Engineer: Our nanobody covers a patch of loops and strands on a DUF3421 domain-containing protein from Agaricomycetes.

The target is: MEEDYKTDKCPPPPYPHRPPPSGTRIPLQLNSAFPDLAHTNKPACYDADGVSPVFIGSAIFQRSVHPCKIAPHLPIPCRVPYGSAEVEHDGRYDLLPFDPVTMEWVPTSHGRIPHNRDPVAGGYEENGQHLYHAMGRVNGTWVPGKTGEHLEGCNVAFGGGEHIIRNDYEILCWRSAYLSGEK

The starting nanobody is: QVQLVESGGGLVQPGGSLRLSCAASGFLFSGHSMTWVRQAPGKGPEWIATIRSDGGTEYDDSTKGRFTISRDNAKNTLYLQMTSLKPEDTALYYCAKPLNSRTSPRKLEFEYRGPGTQVTVSS

Predicted starting complex, target first:
């Protein structure tokens, strides 16, 4: 996510509470204690064991930012679909608390942005192409990851690899009602 | 197969400068921390600097301000810019991919390391 997407833009509209495009995030790094779950709202999903909570976030690389899963039960919690691998991220990342009042998962395919929806900004490639949060399934397990028009699908990190899912995945969007009823 | 190959070492006078390079192949360079280490004859290894995948850096106090670690992910190359060199900087310098750890980093444990390049600082 580019830095200017984390701050509100001027000039002011009649609705001063428009959220930042990337939402409000909690910065973390490799040795950070995971925040109290009361402050992170709900897990995005559960890992393959059915009991370990998994969260969404974005991993910071030198010139790019990639949506990822955060699995606090793993020795290296931040796992990134990047470079055909499940990267165990050793740099900074951020946690996006999932808030079902303001956000929702929306079905999509082939990298498409759903009609009349505003996706939560998740990051960007080195060339500036936008990345968004996605949720895809691998062998029956929902896994947070990334999507974008240039990806023509959803990429998730699972089992040591990067998985590409073209159909039957979801993209994280702001709820239209939360964005002040514009229709 | 992973390869790390250092270059740029040599003989230099005190106060001089050198730029070391480390060419990496066989792994996803941009996704991982990289480290410079040196070892003088008859001494144990000494950690110098680490650069993380997010571009963040950490330096040993003895070389801080004189040495700069950097990386070029497009060229899969790690660099160490050394300035104000002293005779005590004489050592074999090598690059390494450190073991990833959630606790305080073990600065001298490596998944891979290169054979090194010799730096000799002598008047």
């Amino acid at each position: 996510m580019e830095e200017d997407y984390k701050t509100d833009k001027c000039p002011p509209p009649p609705y001063p509470h428009r959220p930042p495009p990337s939402g409000t995030r909690i910065p973390l790094q490799l040795n950070s204690a995971f925040p109290d779950l009361a402050h992170t709202n709900k897990p995005a999903c559960y890992d393959a064991d059915g009991v370990s909570p998994v969260f969404i976030g974005s991993a910071i690389f030198q010139r790019s930012v990639h949506p990822c899963k955060i699995a606090p039960h793993l020795p290296i919690p931040c796992r990134v679909p990047y470079g055909s691998a499940e990267v165990e991220h050793d740099g900074r990342y951020d946690l996006l608390p999932f808030d079902p009042v303001t956000m929702e998962w929306v079905p999509t395919s082939h990298g498409r942005i759903p009609h009349n929806r505003d996706p939560v900004a998740g990051g960007y490639e080195e060339n500036g192409q936008h990345l968004y949060h996605a949720m895809g399934r691998v062998n029956g397990t929902w896994v947070p990851g990334k999507t974008g028009e240039h990806l023509e699908g959803c990429n998730v990190a699972f089992g040591g690899g990067e998985h590409i899912i073209r159909n039957d995945y979801e993209i994280l969007c702001w709820r239209s009602a939360y964005l002040s009823g514009e229709k | 197969q992973v390869q790390l190959v250092e270059s740029g070492g040599g003989l230099v006078q005190p106060g001089g400068s050198l730029r070391l390079s480390c060419a990496a192949s066989g792994f996803l360079f941009s996704g991982h921390s990289m480290t410079w280490v040196r070892q003088a004859p008859g001494k144990g290894p000494e950690w110098i600097a680490t650069i993380r995948s997010d571009g963040g850096t950490e330096y040993d106090d003895s070389t801080k301000g004189r040495f700069t670690i950097s990386r070029d992910n497009a060229k899969n190359t790690l660099y160490l810019q050394m300035t104000s060199l002293k005779p005590e900087d004489t050592a074999l310098y090598y690059c390494a991919k450190p073991l990833n750890s959630r606790t305080s980093p073990r600065k001298l444990e490596f998944e891979y390391r290169g054979p090194g390049t010799q730096v000799t600082v002598s008047s």

Analyst: Every structure and binding outcome here is computed, and none is measured. In the starting design, our first reference, CDR1 meets target Tyr82 and Asp90, CDR2 lies against target Ile60 to Gln62 and Asp90 to Arg92, and CDR3 reaches target Leu74, Pro77 and Glu88.

Engineer: Is Asn100Ser, in CDR3, predicted to bind more strongly than the reference, or more weakly?

Analyst: More strongly, so it becomes the reference. Asparagine hydrogen-bonds to the backbone of target Glu88, whereas serine only brushes target Leu30, Ile76 and Asp90. Binder Asp54 also gains contact with target Phe61, but the contacts do not clearly explain the improvement.

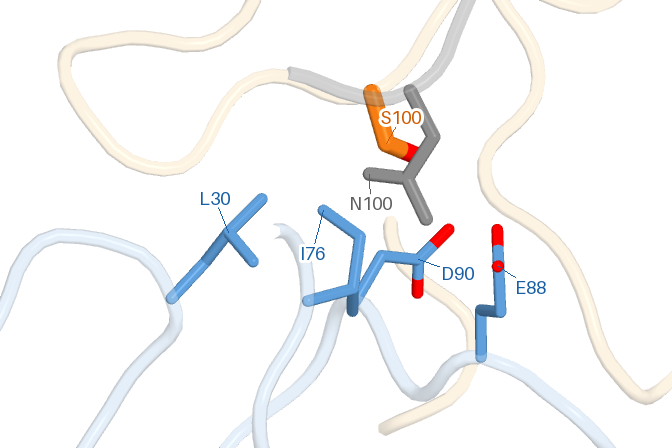
Asn100Ser, with the old side chain gray, the new one orange, and target Leu30, Ile76, Glu88 and Asp90 blue. Only one of the repeated predictions is pictured each time, with dashes for its possible hydrogen bonds; the text follows the consensus of the predictions, so the two can differ.

Engineer: Does Thr103His, also in CDR3, show enhanced predicted affinity?

Analyst: No, diminished. Threonine grazes target Asn31, while histidine grazes target Tyr46 in a shifted pose. Binder Asp54 and Arg71 lose their packing against target Phe61 and Gln62, respectively, which may account for the cost.

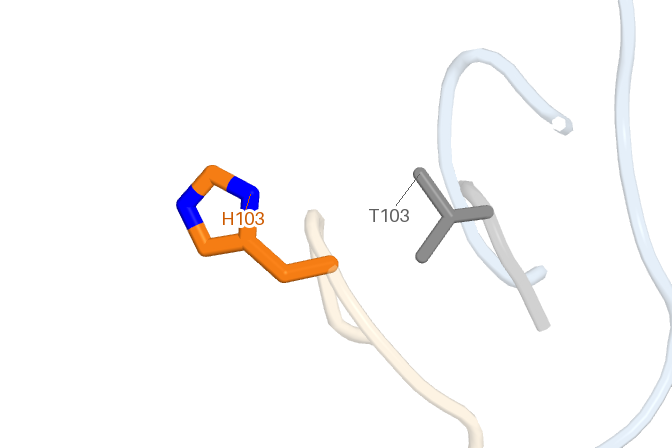
Thr103His, with the old binder laid onto the new pose.

Engineer: Might Asp54Leu, in CDR2, be expected to bind more poorly?

Analyst: Yes, far more poorly. Aspartate rests against target Ile60, Phe61, Gly91 and Arg92, forming a salt bridge with Arg92 and a hydrogen bond to its backbone. The mutant has no reliable pose, plausibly because leucine's side chain can make neither bond.

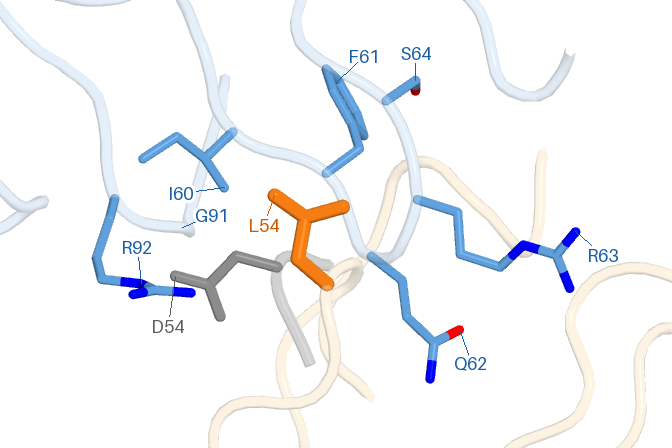
Asp54Leu laid onto the earlier pose, with target Ile60, Phe61, Gly91 and Arg92.

Engineer: Does Arg102Ile, in CDR3, retain less predicted affinity than the reference?

Analyst: Yes, far less. Arginine hydrogen-bonds to the backbone of target Pro72 and lies against Pro75 and Pro77. Isoleucine is shorter and has no side-chain donor, so it probably cannot hold that loop. Its placement is uncertain.

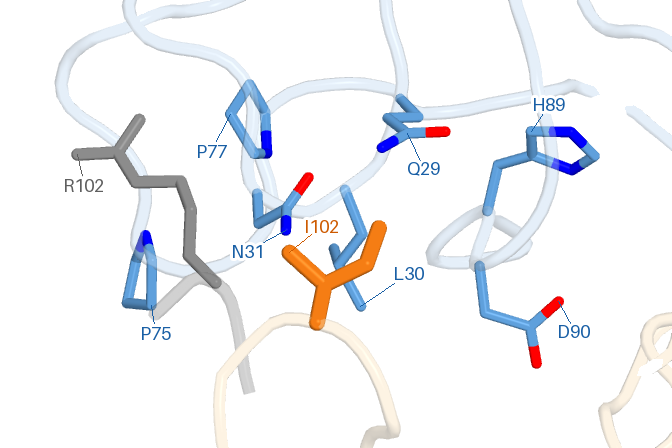
Arg102Ile laid onto the earlier pose, with target Leu30, Pro75 and Pro77.

Engineer: Is Arg102Thr a favourable substitution for modelled binding?

Analyst: No, strongly unfavourable, again with no dependable pose. Threonine can donate a hydrogen bond, so polarity alone seems insufficient. Both substitutions suggest that the loop around target Pro75 calls for arginine's reach or its charged tip.

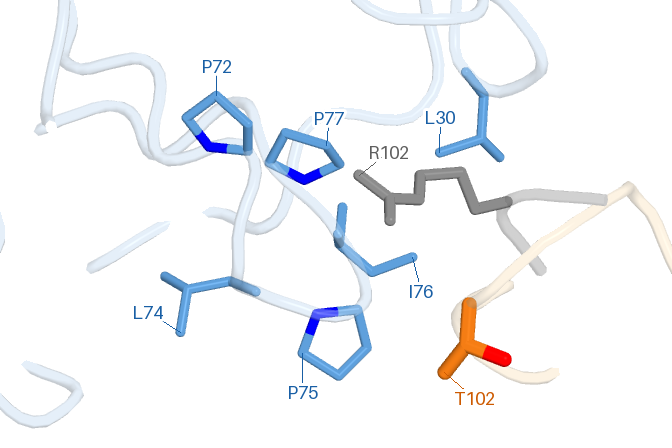
Arg102Thr laid onto the earlier pose, with target Pro72, Leu74, Pro75 and Pro77.

Engineer: Which better describes Arg52Phe, in CDR2: a stronger predicted binder or a weaker one?

Analyst: A much weaker one. Binder Arg52 sits near target Arg92, so removing a like charge might seem helpful. Yet no convincing pose emerges with phenylalanine. A rigid ring may fit badly, but the contacts leave the cause open.

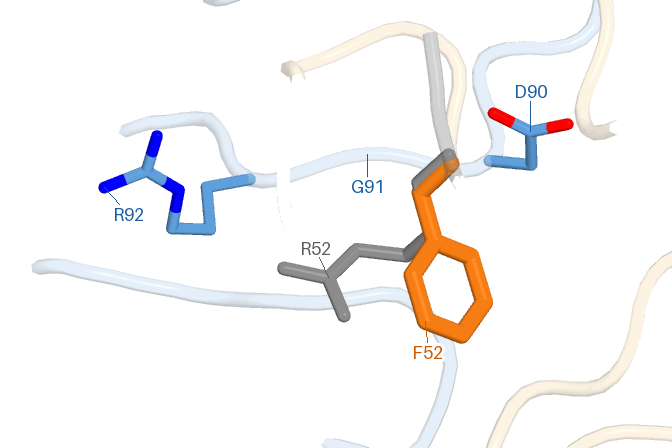
Arg52Phe laid onto the earlier pose, with target Asp90, Gly91 and Arg92.

Engineer: Does Ser30Leu, in the binder's CDR1, enhance computed affinity?

Analyst: No, it diminishes it greatly. Serine hydrogen-bonds to target Tyr82, and the mutant cannot be placed with confidence. Leucine removes the hydroxyl and adds bulk, and either could be responsible.

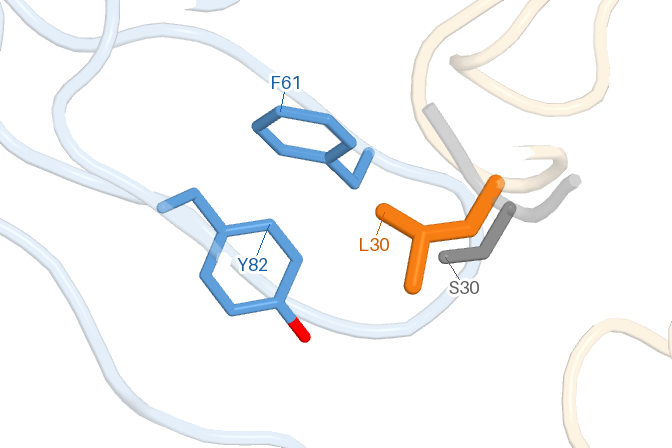
Binder Ser30Leu, with target Phe61 and Tyr82.

Engineer: Might Ser33Lys, also in CDR1, bind more poorly?

Analyst: Yes, far poorer binding is expected. Serine hydrogen-bonds to target Asp90 through both backbone and side chain. Lysine offers a complementary charge but yields no trustworthy pose, perhaps because it is too long for this close arrangement.

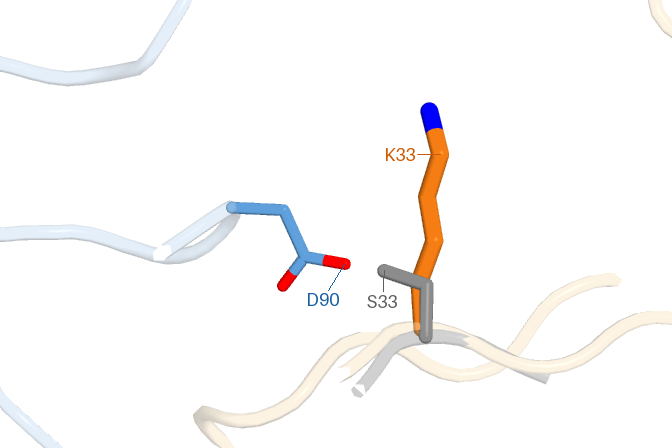
Ser33Lys, with target Asp90.

Engineer: Does Ser53Arg, in CDR2, retain less modelled affinity?

Analyst: Yes, much less. Serine sits against target Phe61, shares a backbone hydrogen bond with Gln62 and bonds to Asp90. Arginine leaves the pose unresolved, and probably overcrowds a site suited to a small hydroxyl-bearing residue.

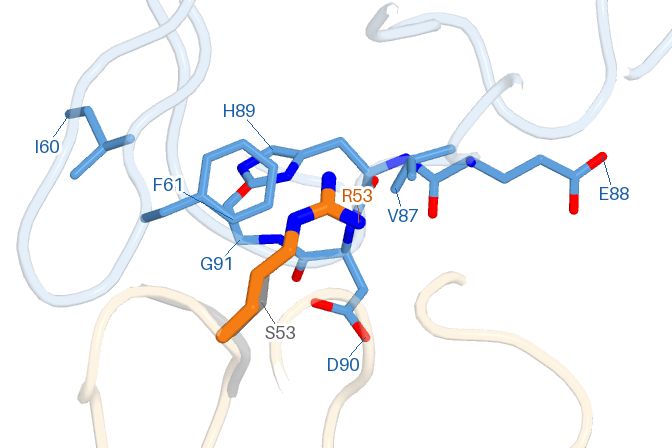
Ser53Arg laid onto the earlier pose, with target Phe61, His89 and Asp90.

Engineer: Is Ser100Leu, back in CDR3, favourable for predicted binding?

Analyst: Yes, highly favourable, and it becomes the reference. Where serine only skims the surface, leucine nestles against target Leu30, Ile76, Glu88 and Asp90. Binder Arg52 gains packing against target Asp90, although binder Arg102 loses its bond to target Pro72 and its contact with Pro77. Covering the hydrophobic side chains of target Leu30 and Ile76 likely outweighs those losses.

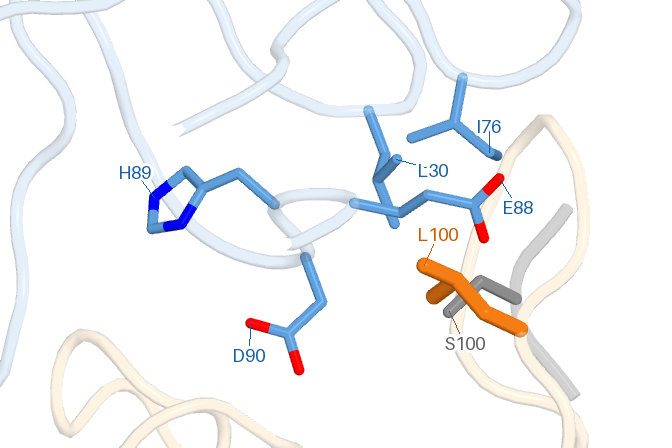
Ser100Leu, with target Leu30, Ile76, Glu88 and Asp90.

Engineer: Is Thr103Phe a stronger or weaker binder in the predictions?

Analyst: Neither; it binds about equivalently, and the reference stays. Threonine lightly touches target Leu30 and Asn31, and phenylalanine only brushes Asn31. Binder Arg102 regains target Pro77 while binder Arg71 loses target Gln62, so the ring appears to add little overall.

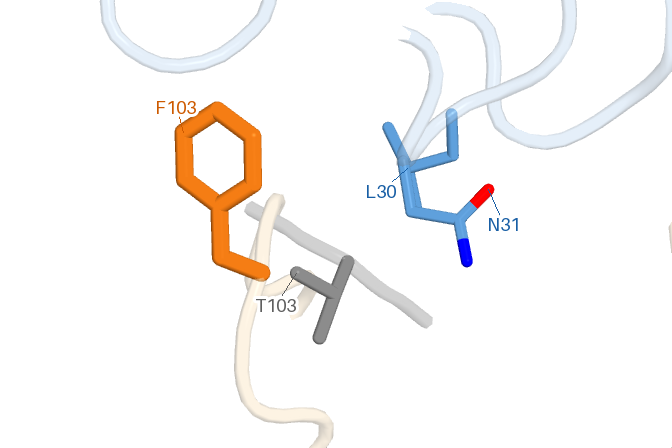
Thr103Phe, with target Leu30 and Asn31.

Engineer: Does Ser101Trp, in CDR3, show enhanced computed affinity?

Analyst: No, sharply diminished. Serine grazes target Leu30 and Ile76, while tryptophan grazes only Leu30. Binder Arg52 loses its packing against target Asp90, and binder Asp54 loses target Phe61 and a backbone hydrogen bond to Arg92. The bulk seems to disturb CDR2 without adding useful contact.

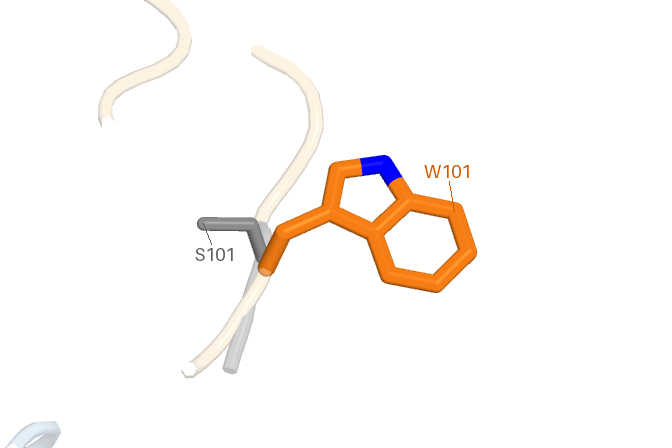
Close-up of Ser101Trp.

Engineer: Might Ser53Tyr be expected to bind more poorly?

Analyst: Yes, much more poorly. Tyrosine keeps target Phe61, reaches Val87 and hydrogen-bonds to His89, but gives up serine's bonds to Gln62 and Asp90. The pose shifts: binder Asp54 and Gly56 now bond to target Gln62, binder Leu28 trades target Tyr82 and Gly83 for Ala85, and binder Ser30 loses its bond to Tyr82. As with arginine, size looks like the problem.

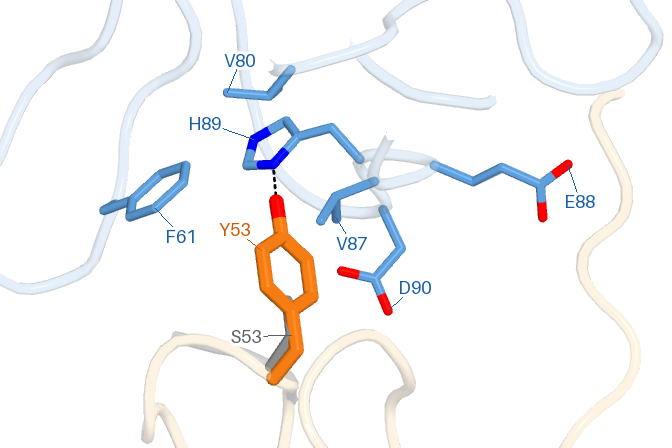
Ser53Tyr, with the old binder laid onto the new pose, and target Phe61, Val87, His89 and Asp90.

Engineer: Does Leu100Phe retain less predicted affinity?

Analyst: Yes, far less. Phenylalanine still meets target Leu30, Ile76 and Asp90 but loses Glu88. Binder Arg52 comes away from target Asp90, though binder Arg102 picks up target Pro77. Shape apparently matters alongside hydrophobicity, with branched leucine fitting better than a flat ring.

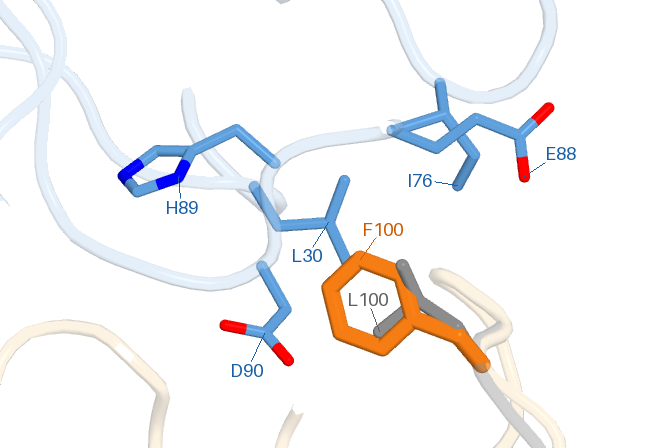
Leu100Phe, with target Leu30, Ile76, Glu88 and Asp90.

Engineer: Is binder Ser30Met favourable for modelled binding?

Analyst: No, unfavourable. Methionine lies against target Tyr82 and Glu126 but lacks serine's hydrogen bond to Tyr82. Together with the leucine mutant, this suggests that hydrophobic bulk is a poor exchange for the small hydroxyl here.

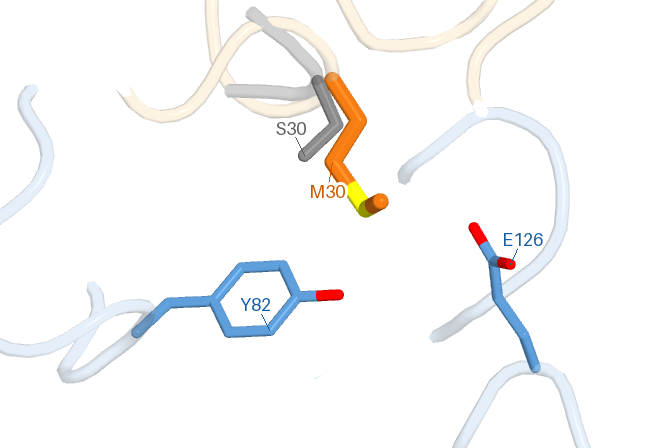
Binder Ser30Met, with target Tyr82 and Glu126.

Engineer: Which describes Pro105Val, in CDR3: stronger predicted binding or weaker?

Analyst: Stronger, and it becomes the reference. Proline brushes target Leu30, and valine brushes both Leu30 and Asp90. Such faint contacts hardly explain the gain. Removing proline's backbone constraint might let the loop settle better.

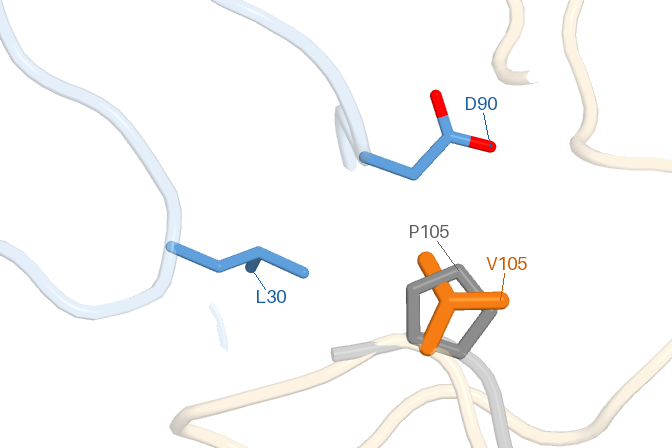
Pro105Val, with target Leu30 and Asp90.

Engineer: Does Gly56Asp, in CDR2, show enhanced predicted affinity?

Analyst: No, comparable, so it is not carried forward. Glycine has no consistent target contact, whereas aspartate rests against target Arg92 and forms a salt bridge. Binder Arg52 also no longer sits near that like charge. The contacts do not explain the lack of benefit, though binder Asp54 already pairs with Arg92 and another acid may add little.

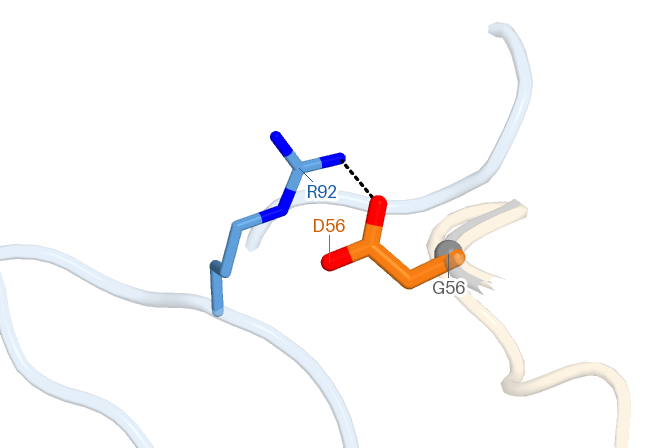
Gly56Asp, with target Arg92.

Engineer: Which design comes out best overall?

Analyst: The one carrying Asn100Leu, reached by way of serine, and Pro105Val. It is predicted to bind far better than the start, with a confidently modelled interface.

Its sequence is: QVQLVESGGGLVQPGGSLRLSCAASGFLFSGHSMTWVRQAPGKGPEWIATIRSDGGTEYDDSTKGRFTISRDNAKNTLYLQMTSLKPEDTALYYCAKPLLSRTSVRKLEFEYRGPGTQVTVSS

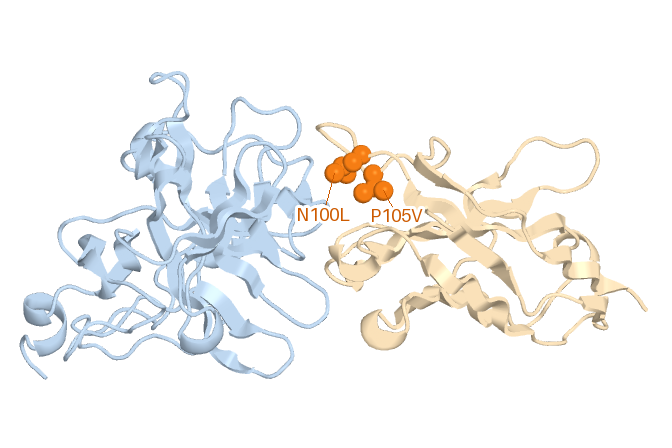
The final complex, with the target pale blue, the binder pale orange and side chains that differ from the start as orange spheres.

Engineer: What does this target want from a binder?

Analyst: The predictions favour a close polar fit around target Asp90 and Arg92: small serines at binder positions 33 and 53, aspartate at 54, and Arg52 retained despite the nearby like charge. At target Tyr82 they favour the hydroxyl of binder Ser30. Binder Leu28 also packs there, and framework Arg71 and Asn73 meet target Gln62, though no mutant tests those three.

In CDR3, they favour leucine at 100 to cover target Leu30 and Ile76, valine over proline at 105, and arginine at 102, which in the final design hydrogen-bonds to the backbone of target Pro72, Leu74 and Pro75.

They argue against bulky replacements at binder positions 30, 33, 53 and 101, phenylalanine at 52 or 100, leucine at 54, shorter side chains at 102 and histidine at 103. Phenylalanine at 103 and an extra salt bridge from 56 bring no clear predicted gain.